Engineer: The target is a HicA family toxin from a type II toxin-antitoxin system of Pseudomonadota: MNGREFVRRARGYAKRTSQAFSFDARRGKGSHGVLYLGDRRTVVQHGELKPGTLRNMLRQLEIPKEDF

The starting antibody Fv is: VH: QVQLVQSGSEVKKPGASVTVSCKASGYTFTLFAIHWVRQAPGQGLEWIGWILLTNGTTNYGQKFEDRVSMTRETSISTAYMELRSLRSDDTAVYYCLTRDNLTPEYSDYWGQGTLVTVSS VL: DIQMTQSPSTLSASVGDRVTITCRASQTVGFLLAWYQQKPGKAPNILIYKADNLANGVPARFSGGGSGTEFTLTISGLQPDDFATYYCQQTAHPHWTFGQGTKVEIK

The two are predicted to dock like this:
């Protein structure tokens, strides 16, 4: 899954769980932004996400893998 | 290394308002949410709400929603909690805290607490 | 809001004892449960996060367990420094809630 798809799924998760959601896209810095879910955050890279990166992002946001 | 320093204790009358400040140092300002928790004398912990420092998004506990306002001033790394229409049962120590969720080792940082006393 | 209920409310034990505190949630919180220690006149200190992970600098005699609606905090080999009040906290719901606390006293 790529970063854009991750943001879309995280937004859906936030909606299902009634949590605050925002995404701060960084311009001029290339390919990443910061995603906020409730009081938690993760950095979202542009392009394909390695399995280890995806696992770490879900851990930081406290999203159970089975609910993503 | 992260330190949260709160404003000094306050004495207020019923019906007044109080604002408690929480200044952060030792880290990049805007990366965390600031939570507010209070503890009445001899009692347990009660969550009030949080503010996201990057954009000012707030989430308030239902009990406080009509009486609390949380703001921040990012230029001085400071969060504020205002509680309005004070009652005697608002007497408590008010804490700010932040939680770093980016590192594998979970870290909480608490302010020293601010005693707010509401009495006639 | 999710109600958190701790038991016992007060616990008396001797140095060296193994003690266990239970926390129950009114609905599932998954693994999103923390344990705090608080001493009189001081802010709480986190002990356990995400049910069973030791926070930085916490002695190995502390351990957490459980998931869903039932959780435990265990102190294996109670020390004099462990006299305190312990709170569980859930973060699964956007509105955080704490248990009412368990006071641990030495016999």
């Amino acid at each position: 899954m790529n970063g854009r798809e991750f943001v879309r799924r995280a937004r859906g998760y936030a909606k299902r769980t009634s949590q605050a959601f925002s995404f701060d896209a960084r311009r001029g810095k290339g390919s990443h932004g910061v995603l906020y879910l409730g009081d938690r955050r993760t950095v979202v890279q542009h392009g394909e996400l390695k399995p280890g990166t995806l696992r770490n992002m879900l851990r930081q946001l406290e999203i159970p893998k089975e609910d993503f | 290394q992260v330190q949260l320093v709160q404003s000094g204790s306050e004495v207020k009358k019923p019906g007044a308002s109080v604002t408690v400040s929480c200044k952060a140092s030792g880290y990049t300002f805007t990366l965390f949410a600031i939570h507010w928790v209070r503890q009445a004398p001899g009692q347990g912990l009660e969550w009030i709400g949080w503010i996201l420092l990057t954009n000012g998004t707030t989430n308030y506990g239902q009990k406080f929603e009509d009486r609390v306002s949380m703001t921040r001033e990012t230029s001085i790394s400071t969060a504020y909690m205002e509680l309005r229409s004070l009652r005697s049962d608002d007497t408590a120590v008010y804490y700010c805290l932040t939680r770093d969720n980016l590192t594998p080792e979970y870290s909480d940082y608490w302010g020293q607490g601010t005693l707010v006393t509401v009495s006639s | 809001d999710i109600q958190m209920t701790q038991s016992p409310s007060t616990l008396s034990a001797s140095v060296g004892d193994r003690v266990t505190i239970t926390c129950r949630a009114s609905q599932t919180v998954g693994f999103l449960l923390a344990w705090y220690q608080q001493k009189p006149g001081k802010a709480p200190n986190i002990l356990i996060y995400k049910a069973d992970n030791l926070a930085n600098g916490v002695p190995a005699r502390f351990s957490g367990g459980g998931s869903g609606t039932e959780f435990t905090l265990t102190i294996s080999g109670l020390q004099p420094d462990d006299f305190a009040t312990y709170y569980c906290q859930q973060t699964a719901h956007p509105h955080w809630t704490f248990g009412q606390g368990t006071k641990v006293e030495i016999k």

Where do they meet?

Analyst: Every structure and outcome here is computed, and none is measured. Numbering runs sequentially along each chain, and residues without a VH or VL label are the target's. VH loops cover Y36, the G38 to R41 stretch and Q60, while VL reaches Q19, R59 and E62. Each trial modifies the parent, the best design so far.

Engineer: Take VH L102W with VH P104D. Does predicted binding drop?

Analyst: Yes, sharply. VH L102 rests against R41 and hydrogen-bonds to Q60 through its backbone, while VH P104 grazes R59. The variant cannot be placed reliably, so neither replacement can be singled out.

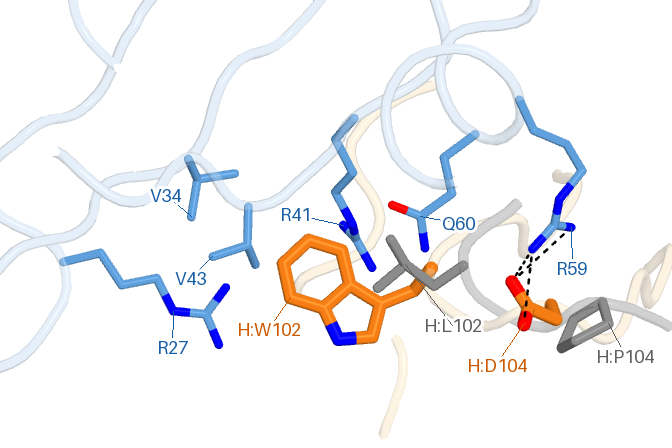
VH L102W and P104D near R41, R59 and Q60, with old side chains gray, new ones orange and target residues blue. Dashes in these pictures mark polar contacts in a single prediction; the text follows the consensus of the predictions, so the two can differ.

Engineer: If we make VH L52Q, do we lose affinity?

Analyst: No, we gain predicted affinity, and this becomes the parent. Both side chains lie against Y36. Glutamine adds a polar tip, which may suit the nearby G38 backbone.

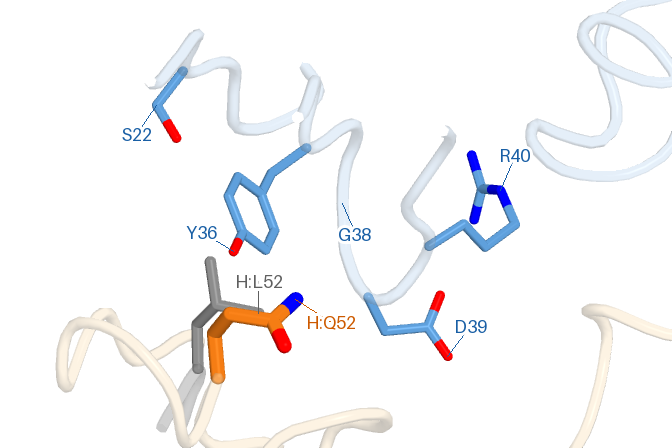
VH L52Q near Y36 and G38.

Engineer: Do VH P104G, VL L32Y and VL P94F improve the fit?

Analyst: No, modelled binding worsens greatly. The old residues lie by R59, E62 and Q19 respectively, but the new arrangement is too uncertain to interpret. Removing two prolines may loosen the loops.

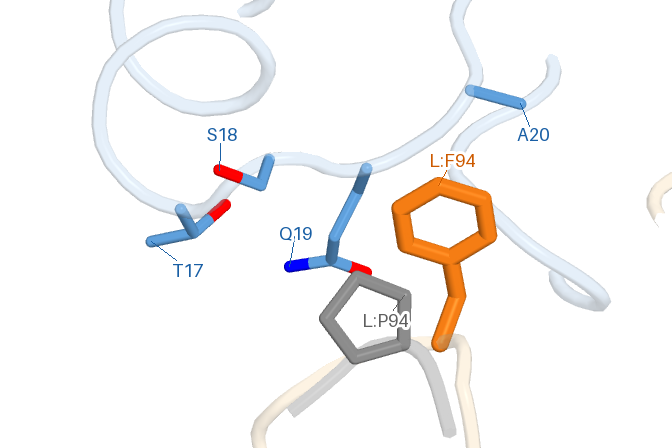
VL P94F near S18, Q19 and A20.

Engineer: After VH T54A, VL L32F and VL P94N, does binding go down?

Analyst: No, it is predicted to stay about level. The alanine keeps contact with Y36 but gives up a hydrogen bond. The phenylalanine gains contact with E62 and P64, while the asparagine only skims Q19 and its neighbours. Gains and losses may cancel.

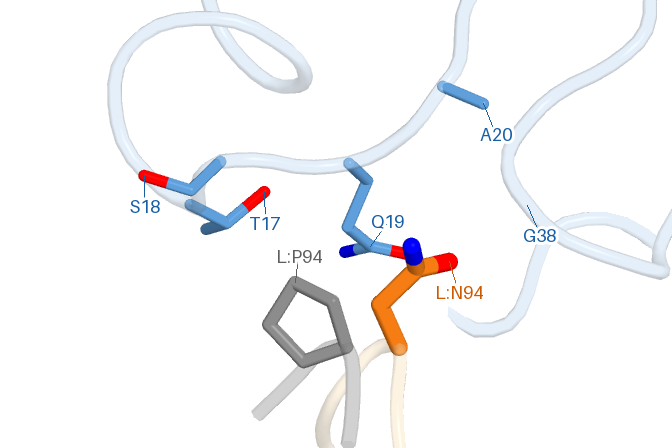
VL P94N near S18, Q19, A20 and G38.

Engineer: How does VH T54A with VH N101T compare with the parent?

Analyst: It is expected to bind better, and both carry forward. The Y36 hydrogen bond goes again, and the threonine surrenders asparagine's hydrogen bonds to R59 and Q60. These contacts do not explain the gain.

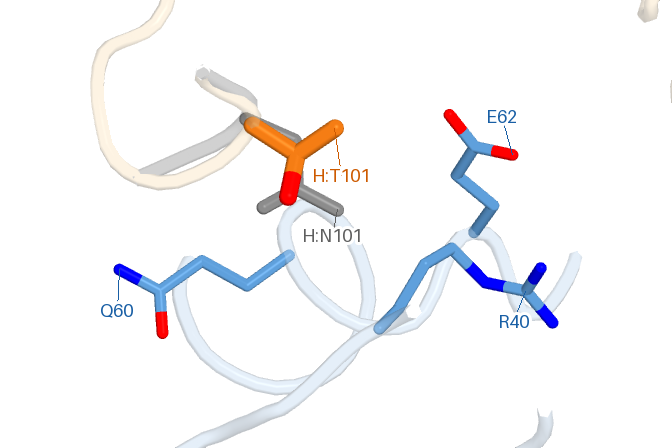
VH N101T near R40, Q60 and E62.

Engineer: Do VH L31V and VL W96Q strengthen the hold?

Analyst: No, predicted binding stays roughly where it was, so the parent stands. The valine grazes R41 as leucine did. The glutamine hydrogen-bonds to D39, and VH Q52 bonds to the G38 backbone, without evident net benefit.

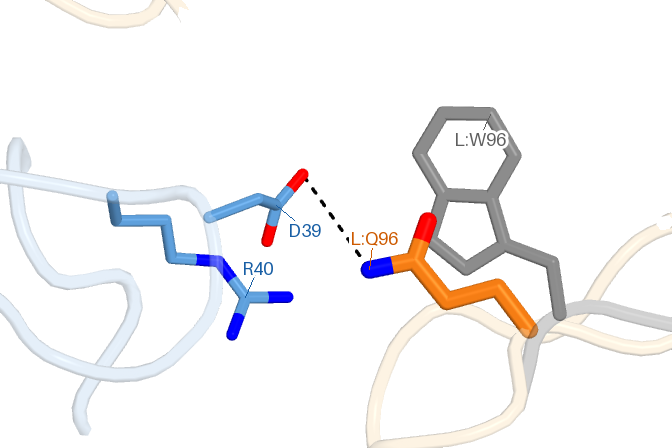
VL W96Q near D39 and R40.

Engineer: Consider VL T91N with VL P94F. Does binding drop?

Analyst: Yes, it drops in the prediction. Yet the asparagine adds hydrogen bonds to R40 and E62, and the phenylalanine spreads across S18 to A20, where proline met Q19. The added contacts leave the loss unexplained.

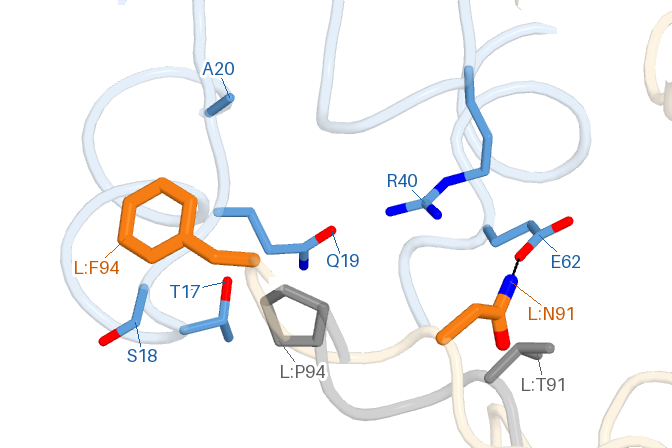
VL P94F and T91N near S18, Q19, A20, R40 and E62.

Engineer: If we make VH L31Y, VH A33S and VH H35R, do we lose affinity?

Analyst: Yes, predicted affinity falls. The tyrosine stays marginal at R41, and the serine adds hydrogen bonds to D39. The arginine replaces histidine's hydrogen bond to D39 with a salt bridge, but sits near R40, where repulsion may cost it.

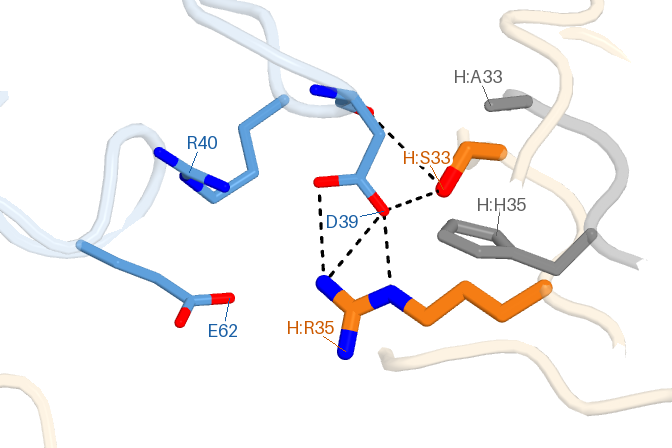
VH H35R and A33S near D39 and R40.

Engineer: Do VH T30D, VH F32L and VL P94D improve complementarity?

Analyst: Yes, computed binding improves, giving a new parent. VH D30 forms a salt bridge with R27 and a backbone hydrogen bond to R41. VL D94 keeps the Q19 contact and bonds to the A20 backbone, while VH L32 makes no lasting contact. VH R99 also now pairs with D39 and E62. The credit belongs to the set.

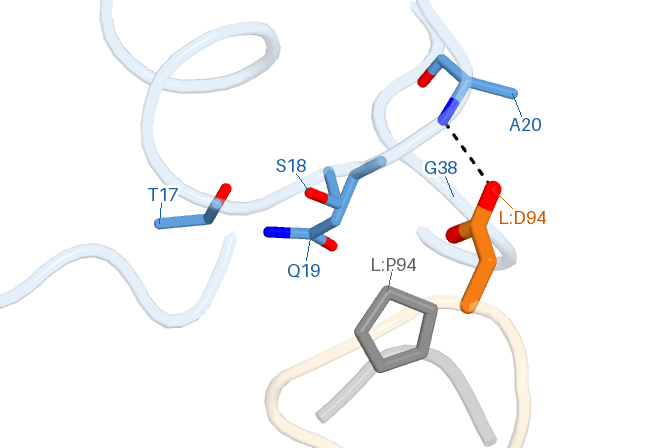
VL P94D near Q19 and A20.

Engineer: After VH R99F, does binding go down?

Analyst: Yes, the predicted fall is steep. Phenylalanine only brushes D39 and loses the salt bridges to it and E62. This lone replacement suggests that pairing with those acids outweighs arginine's closeness to R40.

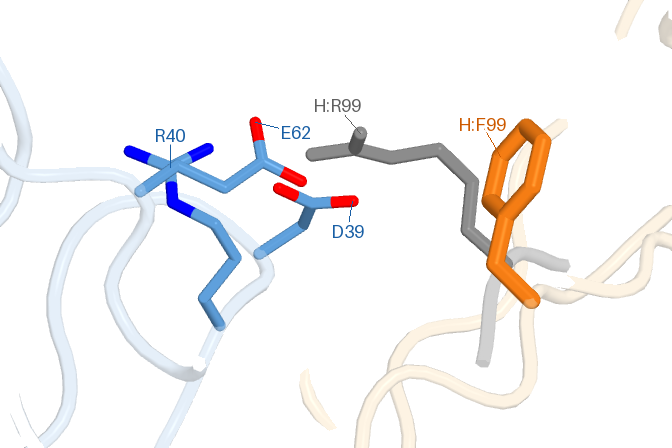
VH R99F near D39, R40 and E62.

Engineer: How does VL L32H compare with the parent?

Analyst: It is predicted to bind worse. Leucine lies against E62, whereas histidine meets P64 instead. Backbone hydrogen bonds from VL T91 to R40, VL A92 to Q19 and VH D30 to R41 disappear, suggesting a wider shift.

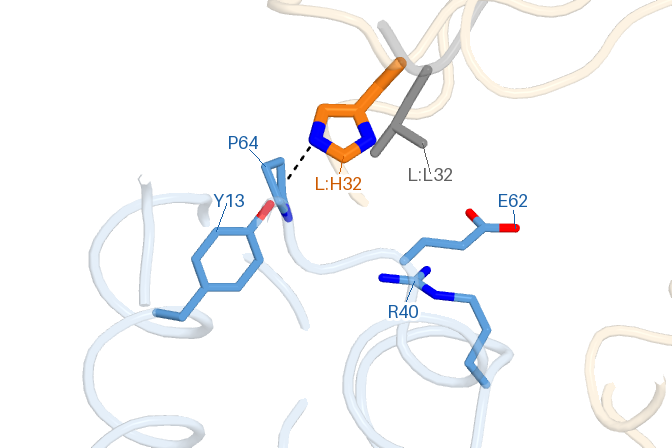
VL L32H near Y13, E62 and P64.

Engineer: Do VH A54L, VH R99V and VH T101Y strengthen the hold?

Analyst: No, modelled binding gets much weaker. The leucine leaves Y36 for R27, and the tyrosine reaches D39, R40 and E62. The valine forfeits arginine's salt bridges, a likely cause given VH R99F.

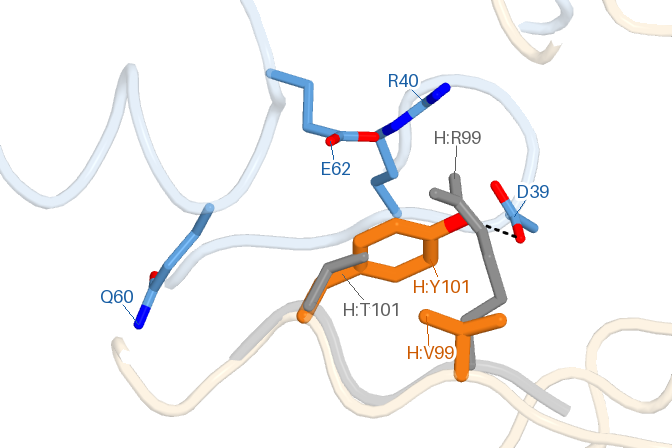
VH T101Y and R99V near D39, R40 and E62.

Engineer: Judge VH D30E, VH T101I, VH P104N and VL D94G together. Does binding drop?

Analyst: Yes, heavily, in the prediction. The longer glutamate loses the R27 salt bridge, and the glycine trades Q19 and A20 for a backbone bond with T17. The isoleucine and asparagine both bond to R59, but VH R99 loses its salt bridges, which may matter more.

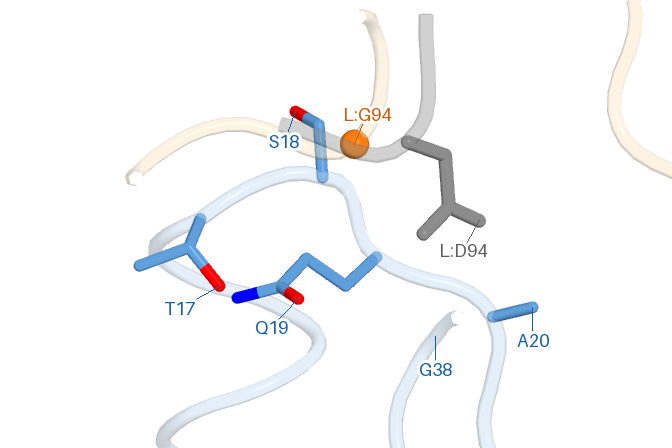
VL D94G near T17, Q19 and A20.

Engineer: If we make VH D30L, VH A54T and VH T101N, do we lose affinity?

Analyst: Yes, predicted affinity falls a long way. Leucine cannot pair with R27, and the restored threonine only skims Y36. The asparagine recovers its bonds to R59 and Q60, yet VH R99 again loses both acids. Those hydrogen bonds seem a poor exchange.

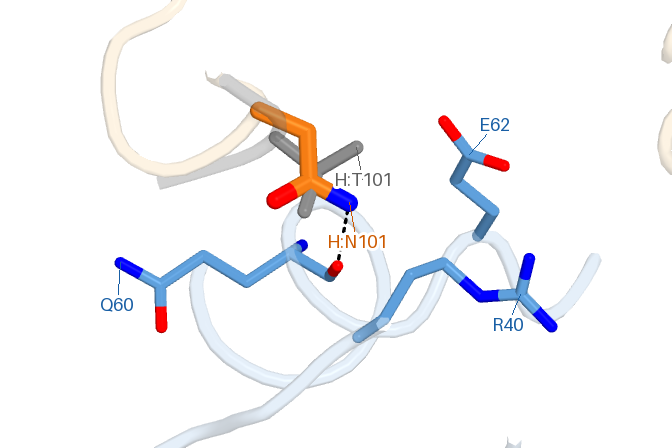
VH T101N near R40, Q60 and E62.

Engineer: Do VH N55H, VH L102I, VL L32I and VL D94E improve the fit?

Analyst: No, computed binding worsens. The histidine gains contact with D24 and Y36, and VH I102 preserves leucine's contacts. However, VL I32 eases off E62, and VL E94 leaves Q19 and A20 for S18, perhaps because it is too long.

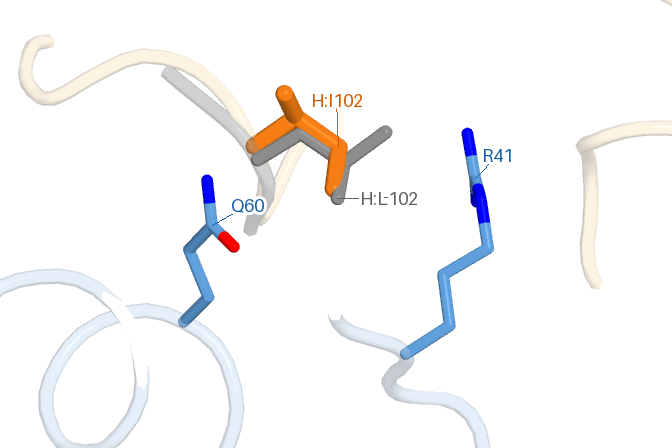
VH L102I near R41 and Q60.

Engineer: After VH H35Y, does binding go down?

Analyst: Yes, it is predicted to fall drastically, with no dependable placement on the target. Histidine fits against D39 and hydrogen-bonds to it, and the larger tyrosine may lack room.

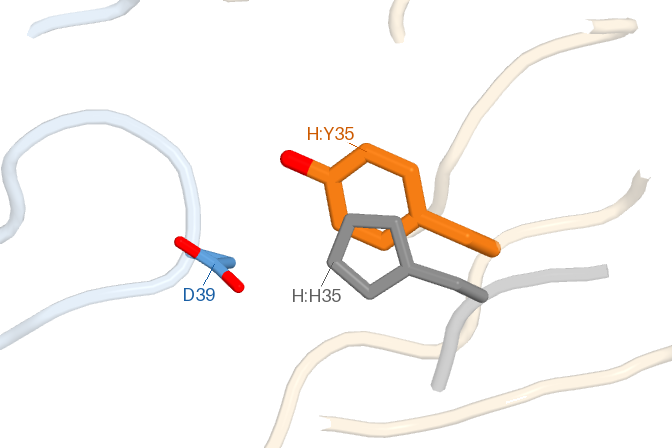
VH H35Y near D39.

Engineer: How do VH G56R, VH D108V, VL G30S and VL L32H together compare with the parent?

Analyst: The variant is expected to bind better and becomes the parent. Neither VH position contacts the target steadily, and the serine just reaches P64 and D67. The histidine now keeps the E62 contact and hydrogen-bonds to Y13. It was unfavorable alone, so its effect apparently depends on the accompanying replacements.

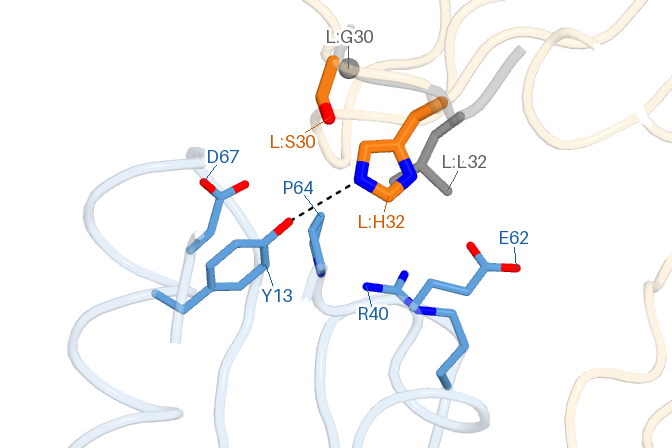
VL L32H and G30S near Y13, E62, P64 and D67.

Engineer: Which design is best overall?

Analyst: That last one, with a confidently modelled interface and far better predicted binding than the start. It carries VH T30D, F32L, L52Q, T54A, G56R, N101T and D108V, plus VL G30S, L32H and P94D.

Its sequence is: VH: QVQLVQSGSEVKKPGASVTVSCKASGYTFDLLAIHWVRQAPGQGLEWIGWIQLANRTTNYGQKFEDRVSMTRETSISTAYMELRSLRSDDTAVYYCLTRDTLTPEYSVYWGQGTLVTVSS VL: DIQMTQSPSTLSASVGDRVTITCRASQTVSFHLAWYQQKPGKAPNILIYKADNLANGVPARFSGGGSGTEFTLTISGLQPDDFATYYCQQTAHDHWTFGQGTKVEIK

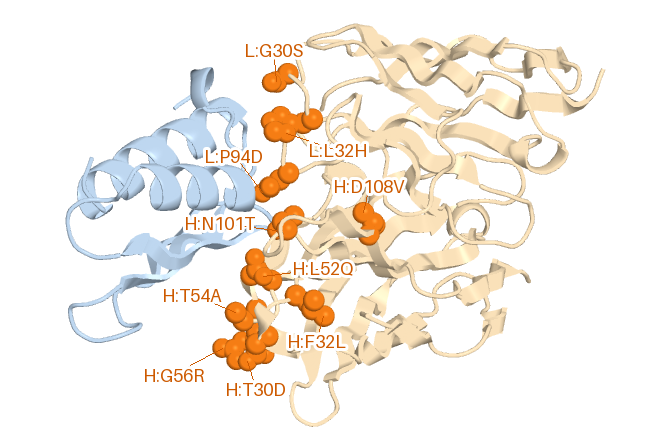
The final complex, with the target pale blue, the binder pale orange and side chains that differ from the start as orange spheres.

Engineer: What does this target want from a binder?

Analyst: The predictions favor arginine at VH 99 bridging D39 and E62, histidine at VH 35 bonding to D39, and glutamine at VH 52 against Y36. With less certainty, since these come from combined replacements, they favor aspartate at VH 30 and VL 94, and small residues at VH 54 and VH 101. VH L102 and VH P104 line R41 and R59, and every variant replacing either fares worse. Histidine at VL 32 suits Y13 and E62 only with accompanying replacements.

The predictions argue against bulkier residues at VH 35, hydrophobic ones at VH 99, and gaining contacts at the expense of the salt bridges to D39 and E62.